# Mutating an antibody Fv against a nematode serum response factor homolog

## The starting design

The target was a serum response factor homolog from the Meloidogyne incognita group, possibly a single domain of the protein. Every structure and binding outcome here was computed, and none comes from an experiment.

Target sequence: GAGSSNCILLPNGKKTKGRVKIKMEYIGNKLRRYTTFSKRKTGIMKKANELSTLTGTQVLLLVASETGHVYAFATSKLKPMILSEPGKQLIQNCLNATEVFPLFPF

Starting antibody Fv: VH: QVQLVQSGGGVVQPRRSLRLSCAASGFTFSNYDMHWVRQAPGKGLEWVAVIWYDGSKKYYADSVKGRFTVSRDNSKNTLYLQMNSLRAEDTSVYYCARATLTIEVFDGSYFYLPTWGQGTLVTVSS VL: QPVLTQPPSASGSPGQRVTISCSGSSSNIGRGGVNWYQQLPGTAPKLLIYSNDFRSSGVPDRFSGSKSGTSASLAISGLQSEDEAVYYCAAGDSSLDFGMVFGGGTKLTVL

Predicted complex (target, then binder):
């Protein structure tokens, strides 16, 4: 069974320790940020794999860390986008490009 | 044209030092990780070292750790291998090679070496 | 140290199909991409196959790569005399932090 019991409701109807909503802001502490990145990246990679496996959909997920590491998941038809020489070159060019702000008409 | 041109090899006595150079042209050198791979006479290929595109990280084979230092000068498009405390078993042809971007798929790495230098012979003998 | 295992030699007659095996482990072939390099005598290695089964630019389609589990294979169909070379498989390894391991090489002789 599960490590903690959520099967019993308290008299006030409050469920046991449920998910605490995480504040959606940049994490300033470098160690905590790195740990959060690693955990969240692993989780979304698992979910991408589950989505494609369970529904037969084509999925591409690309994650570039602040330290320059590139992590990816791709289903068979989309693998060339991350594994072929032209695909890797496009990723490289994008990650190394200087940001250019689009011109907006007034 | 993508090109890696090597220099700095030669005959050297044990426990001495030697520095190899690898000059790059035809591509944006600072975008690519660089590797050293060696081949002892009559033997197979052995990976030696990698340095990241910006020089921030360096990794070495156990056989050369503490004795060899990889470095790069992106302003001169040049890769270096400083080889100290040389031993007879370091006798090899040394190749520099350009790596593609590493893509990690789950816990697996995908990269390869599409461009190699011509090789530089280092002979360590008494 | 992890190594990739290849037969030391292989041979075939012109026009035949030859397969070169490469055996590794879950720390290398079993988790990441396998590459194949051709080395002609006196020259630097040349990339043939990358990321398991992609052909490098200019490599004829008679060269093909495959991977299953912790093993990989290079197939050369329509064997020609200029295919005589040493062939190396290569992969990253979890112990090498962005480094790679090579197989011992297979010397292919065209009879």
């Amino acid at each position: 069974g599960a490590g903690s019991s959520n099967c019993i409701l308290l008299p006030n109807g409050k469920k046991t320790k449920g998910r605490v909503k995480i504040k959606m802001e940049y994490i300033g502490n470098k160690l905590r940020r790195y740990t959060t990145f690693s955990k969240r990246k692993t989780g979304i990679m698992k979910k991408a794999n589950e989505l494609s496996t369970l529904t037969g959909t084509q999925v591409l997920l690309l994650v570039a860390s602040e330290t320059g590491h590139v992590y990816a998941f791709a289903t068979s038809k989309l693998k060339p986008m991350i594994l072929s020489e032209p695909g890797k070159q496009l990723i490289q060019n994008c990650l190394n490009a200087t940001e250019v702000f689009p011109l907006f008409p007034f | 044209q993508v090109q890696l041109v090597q220099s700095g090899g030669g005959v050297v006595q044990p426990r001495r030092s030697l520095r190899l150079s690898c000059a790059a042209s035809g591509f944006t050198f600072s975008n690519y990780d660089m590797h050293w791979v060696r081949q002892a006479p009559g033997k197979g290929l052995e990976w030696v070292a990698v340095i990241w595109y910006d020089g921030s990280k360096k990794y070495y084979a156990d056989s050369v750790k503490g004795r060899f230092t990889v470095s790069r000068d992106n302003s001169k498009n040049t890769l270096y291998l400083q080889m100290n405390s040389l031993r007879a078993e370091d006798t090899s042809v040394y190749y520099c090679a350009r790596a593609t971007l590493t893509i990690e798929v789950f816990d697996g790495s995908y990269f390869y070496l599409p461009t190699w230098g011509q090789g530089t012979l280092v002979t360590v003998s008494s | 140290q992890p190594v990739l295992t290849q037969p030391p030699s292989a041979s075939g007659s012109p026009g035949q199909r030859v397969t070169i095996s490469c055996s590794g482990s879950s720390s290398n072939i079993g988790r990441g991409g396998v590459n194949w390099y051709q080395q002609l005598p006196g020259t630097a290695p040349k990339l043939l196959i990358y990321s398991n089964d992609f052909r490098s630019s200019g490599v004829p389609d008679r060269f093909s790569g495959s991977k299953s589990g912790t093993s990989a294979s290079l197939a050369i169909s329509g064997l020609q005399s200029e295919d005589e070379a040493v062939y190396y498989c290569a992969a990253g390894d979890s112990s090498l932090d962005f480094g790679m391991v090579f197989g011992g090489g297979t010397k292919l002789t065209v009879l």

Residues are numbered sequentially along each chain, not by an antibody numbering scheme. Binder residues carry the prefix VH or VL, and unprefixed residues belong to the target.

The Fv rested mainly on CDR-H3. VH E104 paired its backbone with V70 and A72 of a target strand, while VH L101 and VH I103 packed between that strand and helical residues including I82, K88 and I91. VH F106 lay against M45, N49 and F73, and VH Y110 against L83. VL Y50 and CDR-L2 covered P80 and L83 through E85. At the margins, CDR-H1 reached Q89, Q92 and N96, and VH W52 and VL F98 touched H69.

## Step 1: VH Y32F + VL F98E

The binder was altered by VH Y32F + VL F98E, and its predicted grip on the target tightened. Removing the hydroxyl of VH Y32 cost a hydrogen bond to Q89, and VL E98 gave up the packing on H69. Neither new residue made a steady contact, but VH T100 gained a hydrogen bond to E85 and VH V105 packed on I82. The gain may therefore have been indirect. Both mutations were carried forward.

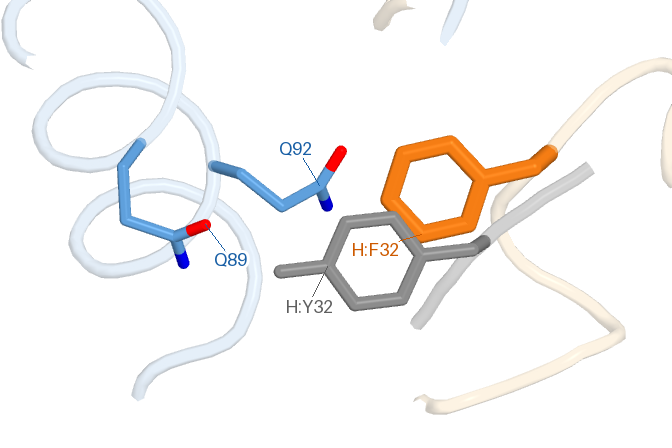
VH Y32F is shown with target Q89 and Q92, with the old side chain in gray, the new one in orange and target residues in blue. These views use one predicted model apiece and draw its polar contacts as dashes; the description keeps to bonds found in a majority of the models.

## Step 2: VH N31D + VH I103R

Introducing VH N31D + VH I103R was predicted to lower binding sharply, and no reliable pose emerged. VH N31 had only grazed Q92 and N96, whereas VH I103 had nestled against V70, I82 and K88. Placing arginine among hydrophobic groups and beside a lysine was the likelier problem, though it was not tested alone. The pair was discarded.

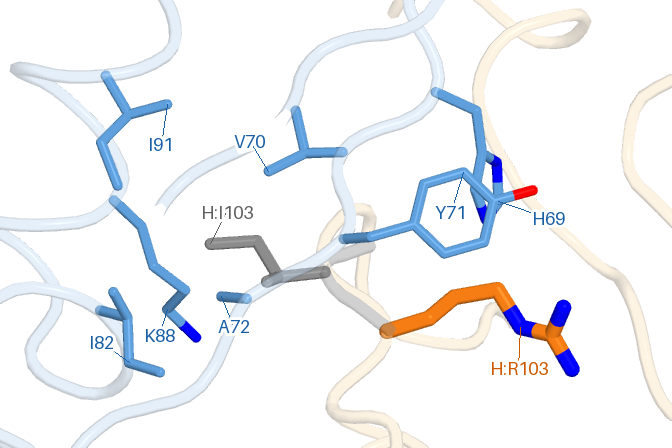
VH I103R is shown with target V70, I82, K88 and I91.

## Step 3: VH Y53G + VH F106V

By the model's reckoning, the VH Y53G + VH F106V variant was a weaker binder than the best design so far, and it was not kept. Glycine lost the tyrosine's hydrogen bond to the T67 backbone. Valine preserved a backbone hydrogen bond with A72 and packing on F73, but no longer touched M45, K46 or N49. It was probably too short to bridge strand and helix.

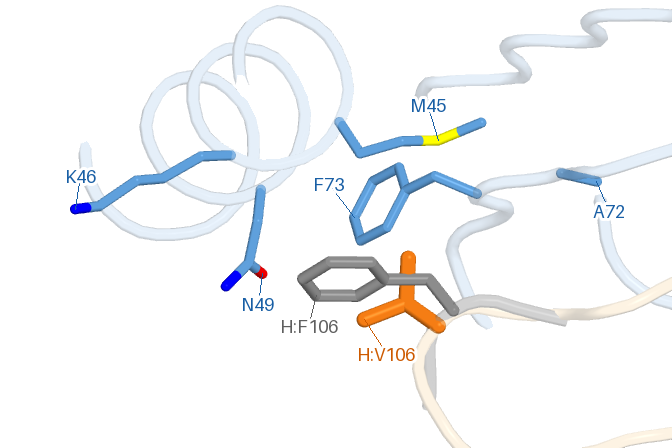
VH F106V is shown with target M45, K46, N49, A72 and F73.

## Step 4: VH T100Y + VH F106Q

The binder was altered by VH T100Y + VH F106Q, which greatly loosened its predicted grip. VH Y100 still hydrogen-bonded to E85 and packed on E85, K88 and Q89, but lost the threonine's bond to K88. VH Q106 touched F73 and bonded to the A74 backbone, abandoning M45, K46 and N49. A flexible amide seemed a poor substitute for a broad nonpolar ring, although either mutation could have contributed. Neither was kept.

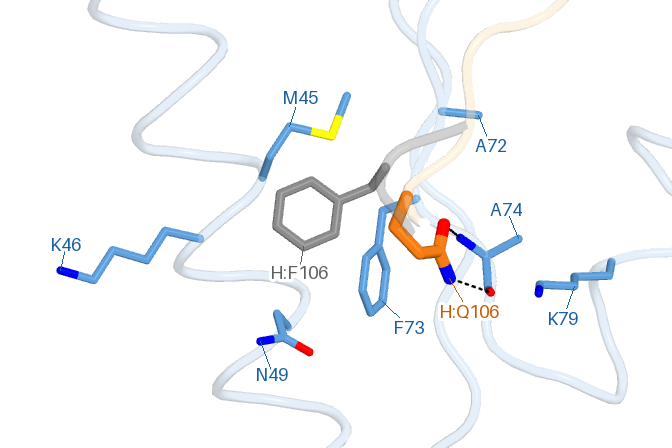
VH F106Q is shown with target M45, K46, N49, F73 and A74.

## Step 5: VH N31H + VL Y50R

Introducing VH N31H + VL Y50R lowered predicted binding steeply and left the pose uncertain, so the pair was dropped. VH N31 had been marginal, but the framework residue VL Y50 had packed on S84 and E85 and hydrogen-bonded to the E85 backbone. Arginine might look suited to a nearby glutamate, yet it would not readily reproduce that flat packing surface.

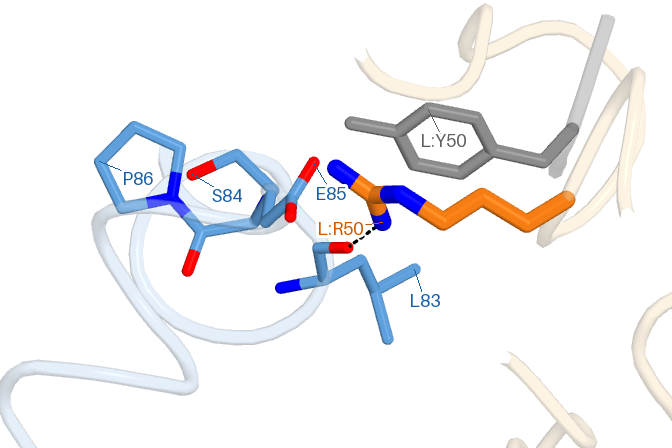
VL Y50R is shown with target L83, S84, E85 and P86.

## Step 6: VH Y110F + VH Y112W

In the model, the VH Y110F + VH Y112W variant bound far more weakly than the best design so far and was set aside. VH F110 still packed on L83 and added a backbone hydrogen bond to K88. VH W112 spread over S84, E85 and K88, but lost the tyrosine's hydrogen bond to E85, as did VH T100. These mixed changes did not clearly explain so large a decline.

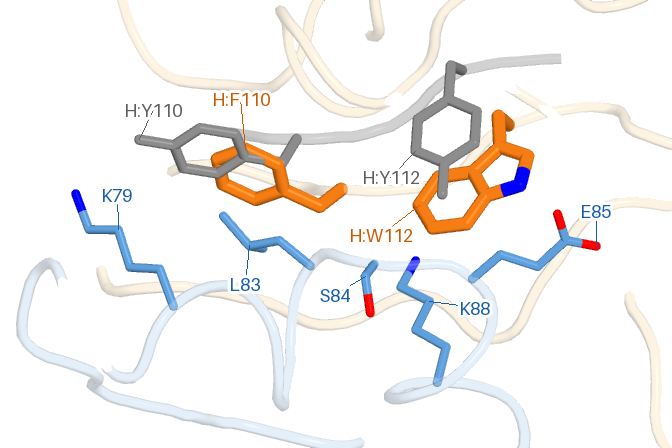
VH Y112W and VH Y110F are shown with target L83, S84, E85 and K88.

## Step 7: VH Y110R + VH Y112F

With VH Y110R + VH Y112F, the predicted grip loosened severely, and the binder could not be placed with confidence. Arginine replaced a ring that had packed on L83, plausibly bringing unwelcome positive charge near K88. Phenylalanine removed the hydroxyl with which VH Y112 could bond to E85. Both mutations were discarded.

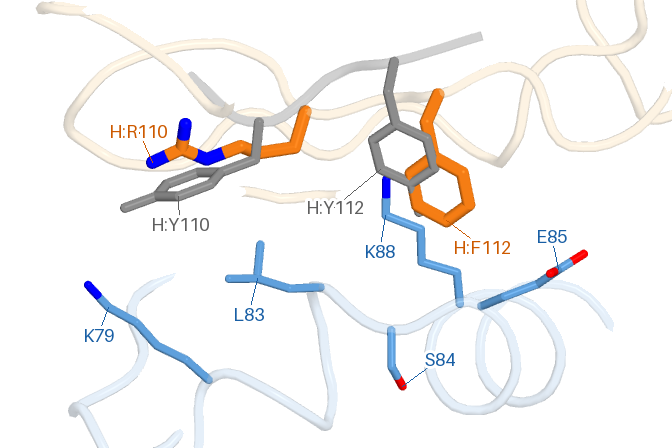
VH Y112F and VH Y110R are shown with target K79, L83, E85 and K88.

## Step 8: VH Y53F + VH Y112S

Introducing VH Y53F + VH Y112S was predicted to raise binding, and both mutations were carried forward. VH F53 lost the bond to the T67 backbone, and VH S112 no longer touched E85. Elsewhere, VH L101 regained packing on V70, and the backbones of VH Y110 and VH N31 bonded to K88 and Q92, respectively, although some other contacts lapsed. The smaller serine may have let CDR-H3 settle differently. The lost tyrosine bonds were evidently dispensable, suggesting that their absence alone had not caused the earlier declines.

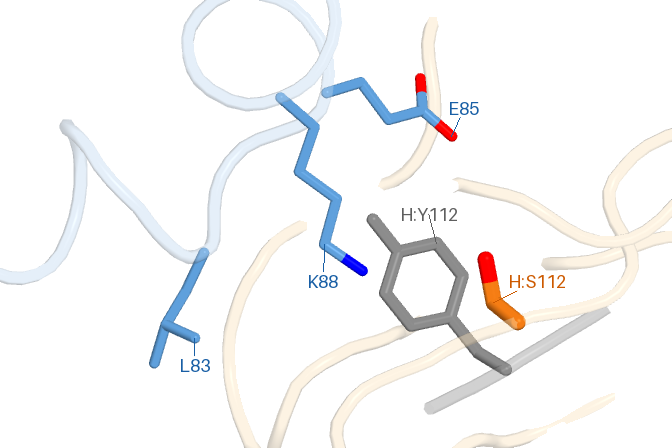
VH Y112S is shown with target L83, E85 and K88.

## Step 9: VH F106Y + VH Y110F

By the model's reckoning, VH F106Y + VH Y110F made a much weaker binder than the best design so far, and the pair was dropped. VH F110 retained the tyrosine's contacts with L83 and K88. VH Y106 kept F73 but lost M45 and N49, suggesting that even an added hydroxyl fitted poorly there. VH Y110F had also accompanied the decline in step 6, however, so it could not be assumed harmless.

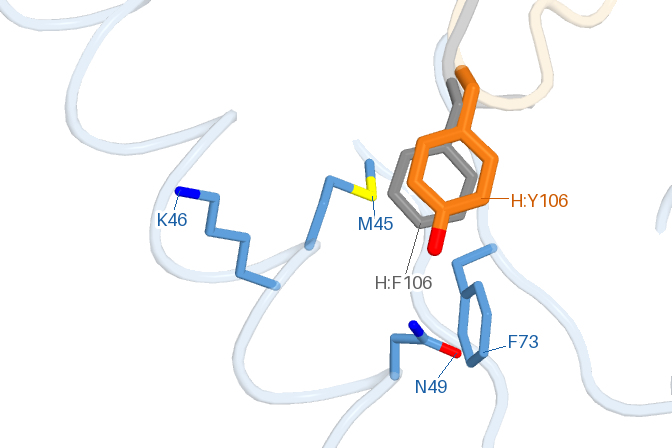
VH F106Y is shown with target M45, K46, N49 and F73.

## Step 10: VH F106K + VL S51F

The binder was altered by VH F106K + VL S51F. Its predicted grip became far looser, with no dependable pose. Lysine put a charge where the ring had packed on M45, N49 and F73, close to the like charge of K46. Phenylalanine added bulk where VL S51 had hydrogen-bonded to the L83 backbone. Either could have disrupted the fit, and neither was kept.

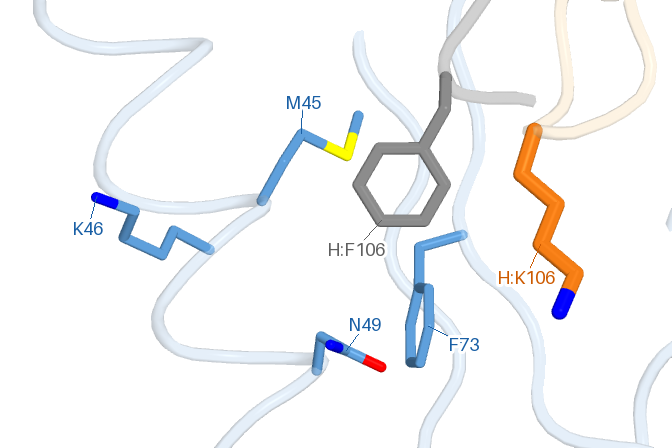
VH F106K is shown with target M45, K46, N49 and F73.

## Step 11: VH F32W + VH I103F

Introducing VH F32W + VH I103F cut predicted binding heavily and yielded no convincing pose, so both were discarded. VH F32 had by then come to rest on Q92, and VH I103 still lay among V70, I82 and K88. Both replacements were larger. Together with step 2, this hinted that the space around VH I103 was too tight for a bigger side chain, even a hydrophobic one.

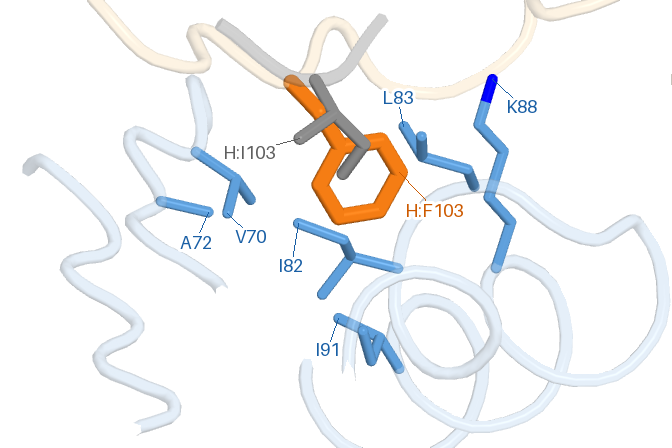
VH I103F is shown with target V70, I82, L83, K88 and I91.

## Step 12: VH L101T + VH F111D

The model judged the VH L101T + VH F111D variant far weaker than the best design so far and could not settle on a pose. VH L101 had packed on V70 and I91 while its backbone bonded to K88. The shorter, more polar threonine would probably cover that hydrophobic surface poorly. VH F111 had only brushed K88, but its ring may have supported the loop. Neither mutation was retained.

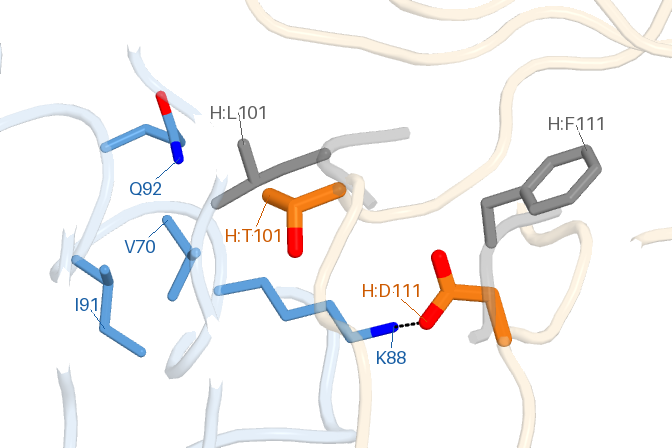
VH L101T and VH F111D are shown with target V70, K88, I91 and Q92.

## Step 13: VH F32H + VL Y50E

The mutations VH F32H + VL Y50E loosened the predicted grip greatly and were dropped. VH H32 lost the packing on Q92. VL E50 left S84 and E85, perhaps repelled by the latter, and only grazed L83 and K88. The pose shifted, and VH E104 formed a salt bridge with K41, while VH T100 and VH L101 lost their hydrogen bonds to K88. Neither charge tried in place of VL Y50 had fared well.

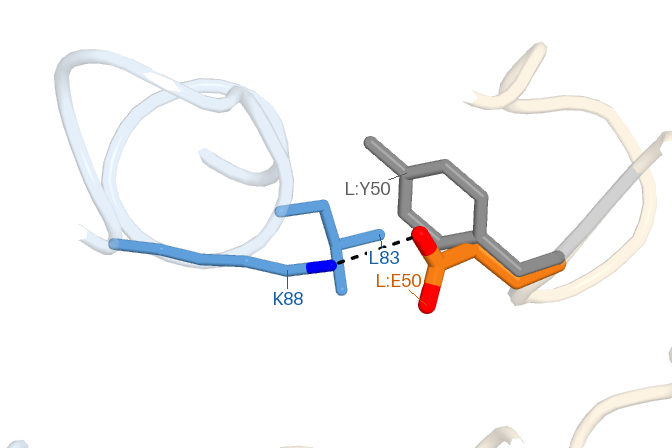
VL Y50E is shown with target L83 and K88, with the old binder superimposed on the new pose.

## Step 14: VH W52H + VL S56H

Introducing VH W52H + VL S56H was predicted to raise binding, and both were kept. VH H52 only brushed H69, where tryptophan had packed. VL S56 had made no steady contact, but VL H56 packed on E85 and hydrogen-bonded to it, and the VL S57 backbone bonded to E85 as well. Histidine is longer than serine and can donate a hydrogen bond to a carboxylate, which offered a plausible reason for the gain, though the mutations were not separated.

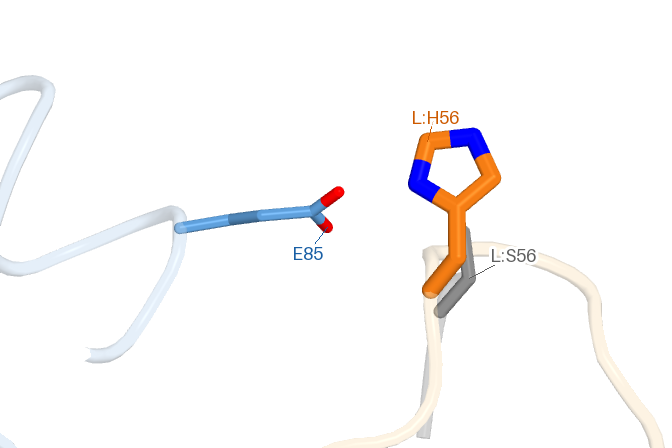
VL S56H is shown with target E85.

## The final design

The best design overall came from step 14 and carried VH Y32F + VH W52H + VH Y53F + VH Y112S + VL S56H + VL F98E. It was predicted to bind far better than the starting design, with a confidently modelled interface.

Final sequence: VH: QVQLVQSGGGVVQPRRSLRLSCAASGFTFSNFDMHWVRQAPGKGLEWVAVIHFDGSKKYYADSVKGRFTVSRDNSKNTLYLQMNSLRAEDTSVYYCARATLTIEVFDGSYFSLPTWGQGTLVTVSS VL: QPVLTQPPSASGSPGQRVTISCSGSSSNIGRGGVNWYQQLPGTAPKLLIYSNDFRHSGVPDRFSGSKSGTSASLAISGLQSEDEAVYYCAAGDSSLDEGMVFGGGTKLTVL

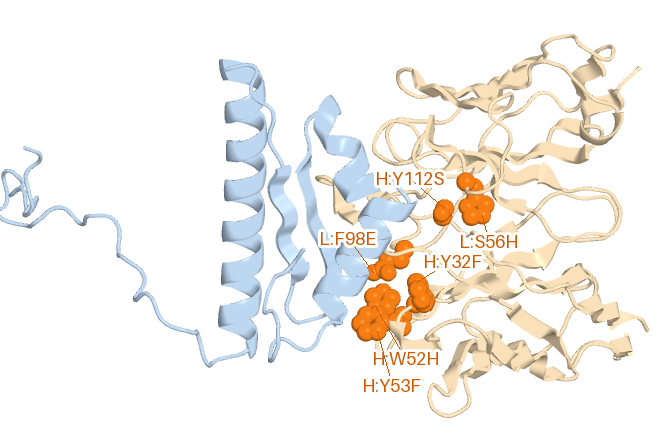
The final complex is shown with the target in pale blue, the binder in pale orange and side chains that differ from the start as orange spheres.

## What this target wants from a binder

The predictions favored an intact CDR-H3 core: aliphatic side chains at VH L101 and VH I103 against V70, I82 and I91, and phenylalanine at VH F106 against M45, N49 and F73. The VH E104 backbone paired with the target strand, the small polar VH T100 bonded to K88, and tyrosine was favored at VH Y110 beside L83.

Along P80 to E85, the favored designs kept the rings of VL Y50 and VL F54 and the small hydrogen-bonding VL S51, and added a donor for E85 at VL H56. Marginal side-chain contacts with T67, H69 and Q89 appeared expendable, as did the ring of VH Y112.

The predictions argued against charge at VH I103, VH F106, VH Y110 or VL Y50, extra bulk at VH I103, and shorter or more polar replacements for VH L101 or VH F106. Because every mutation came with a partner, these preferences remain inferences, best supported where several substitutions agreed, as at VH F106.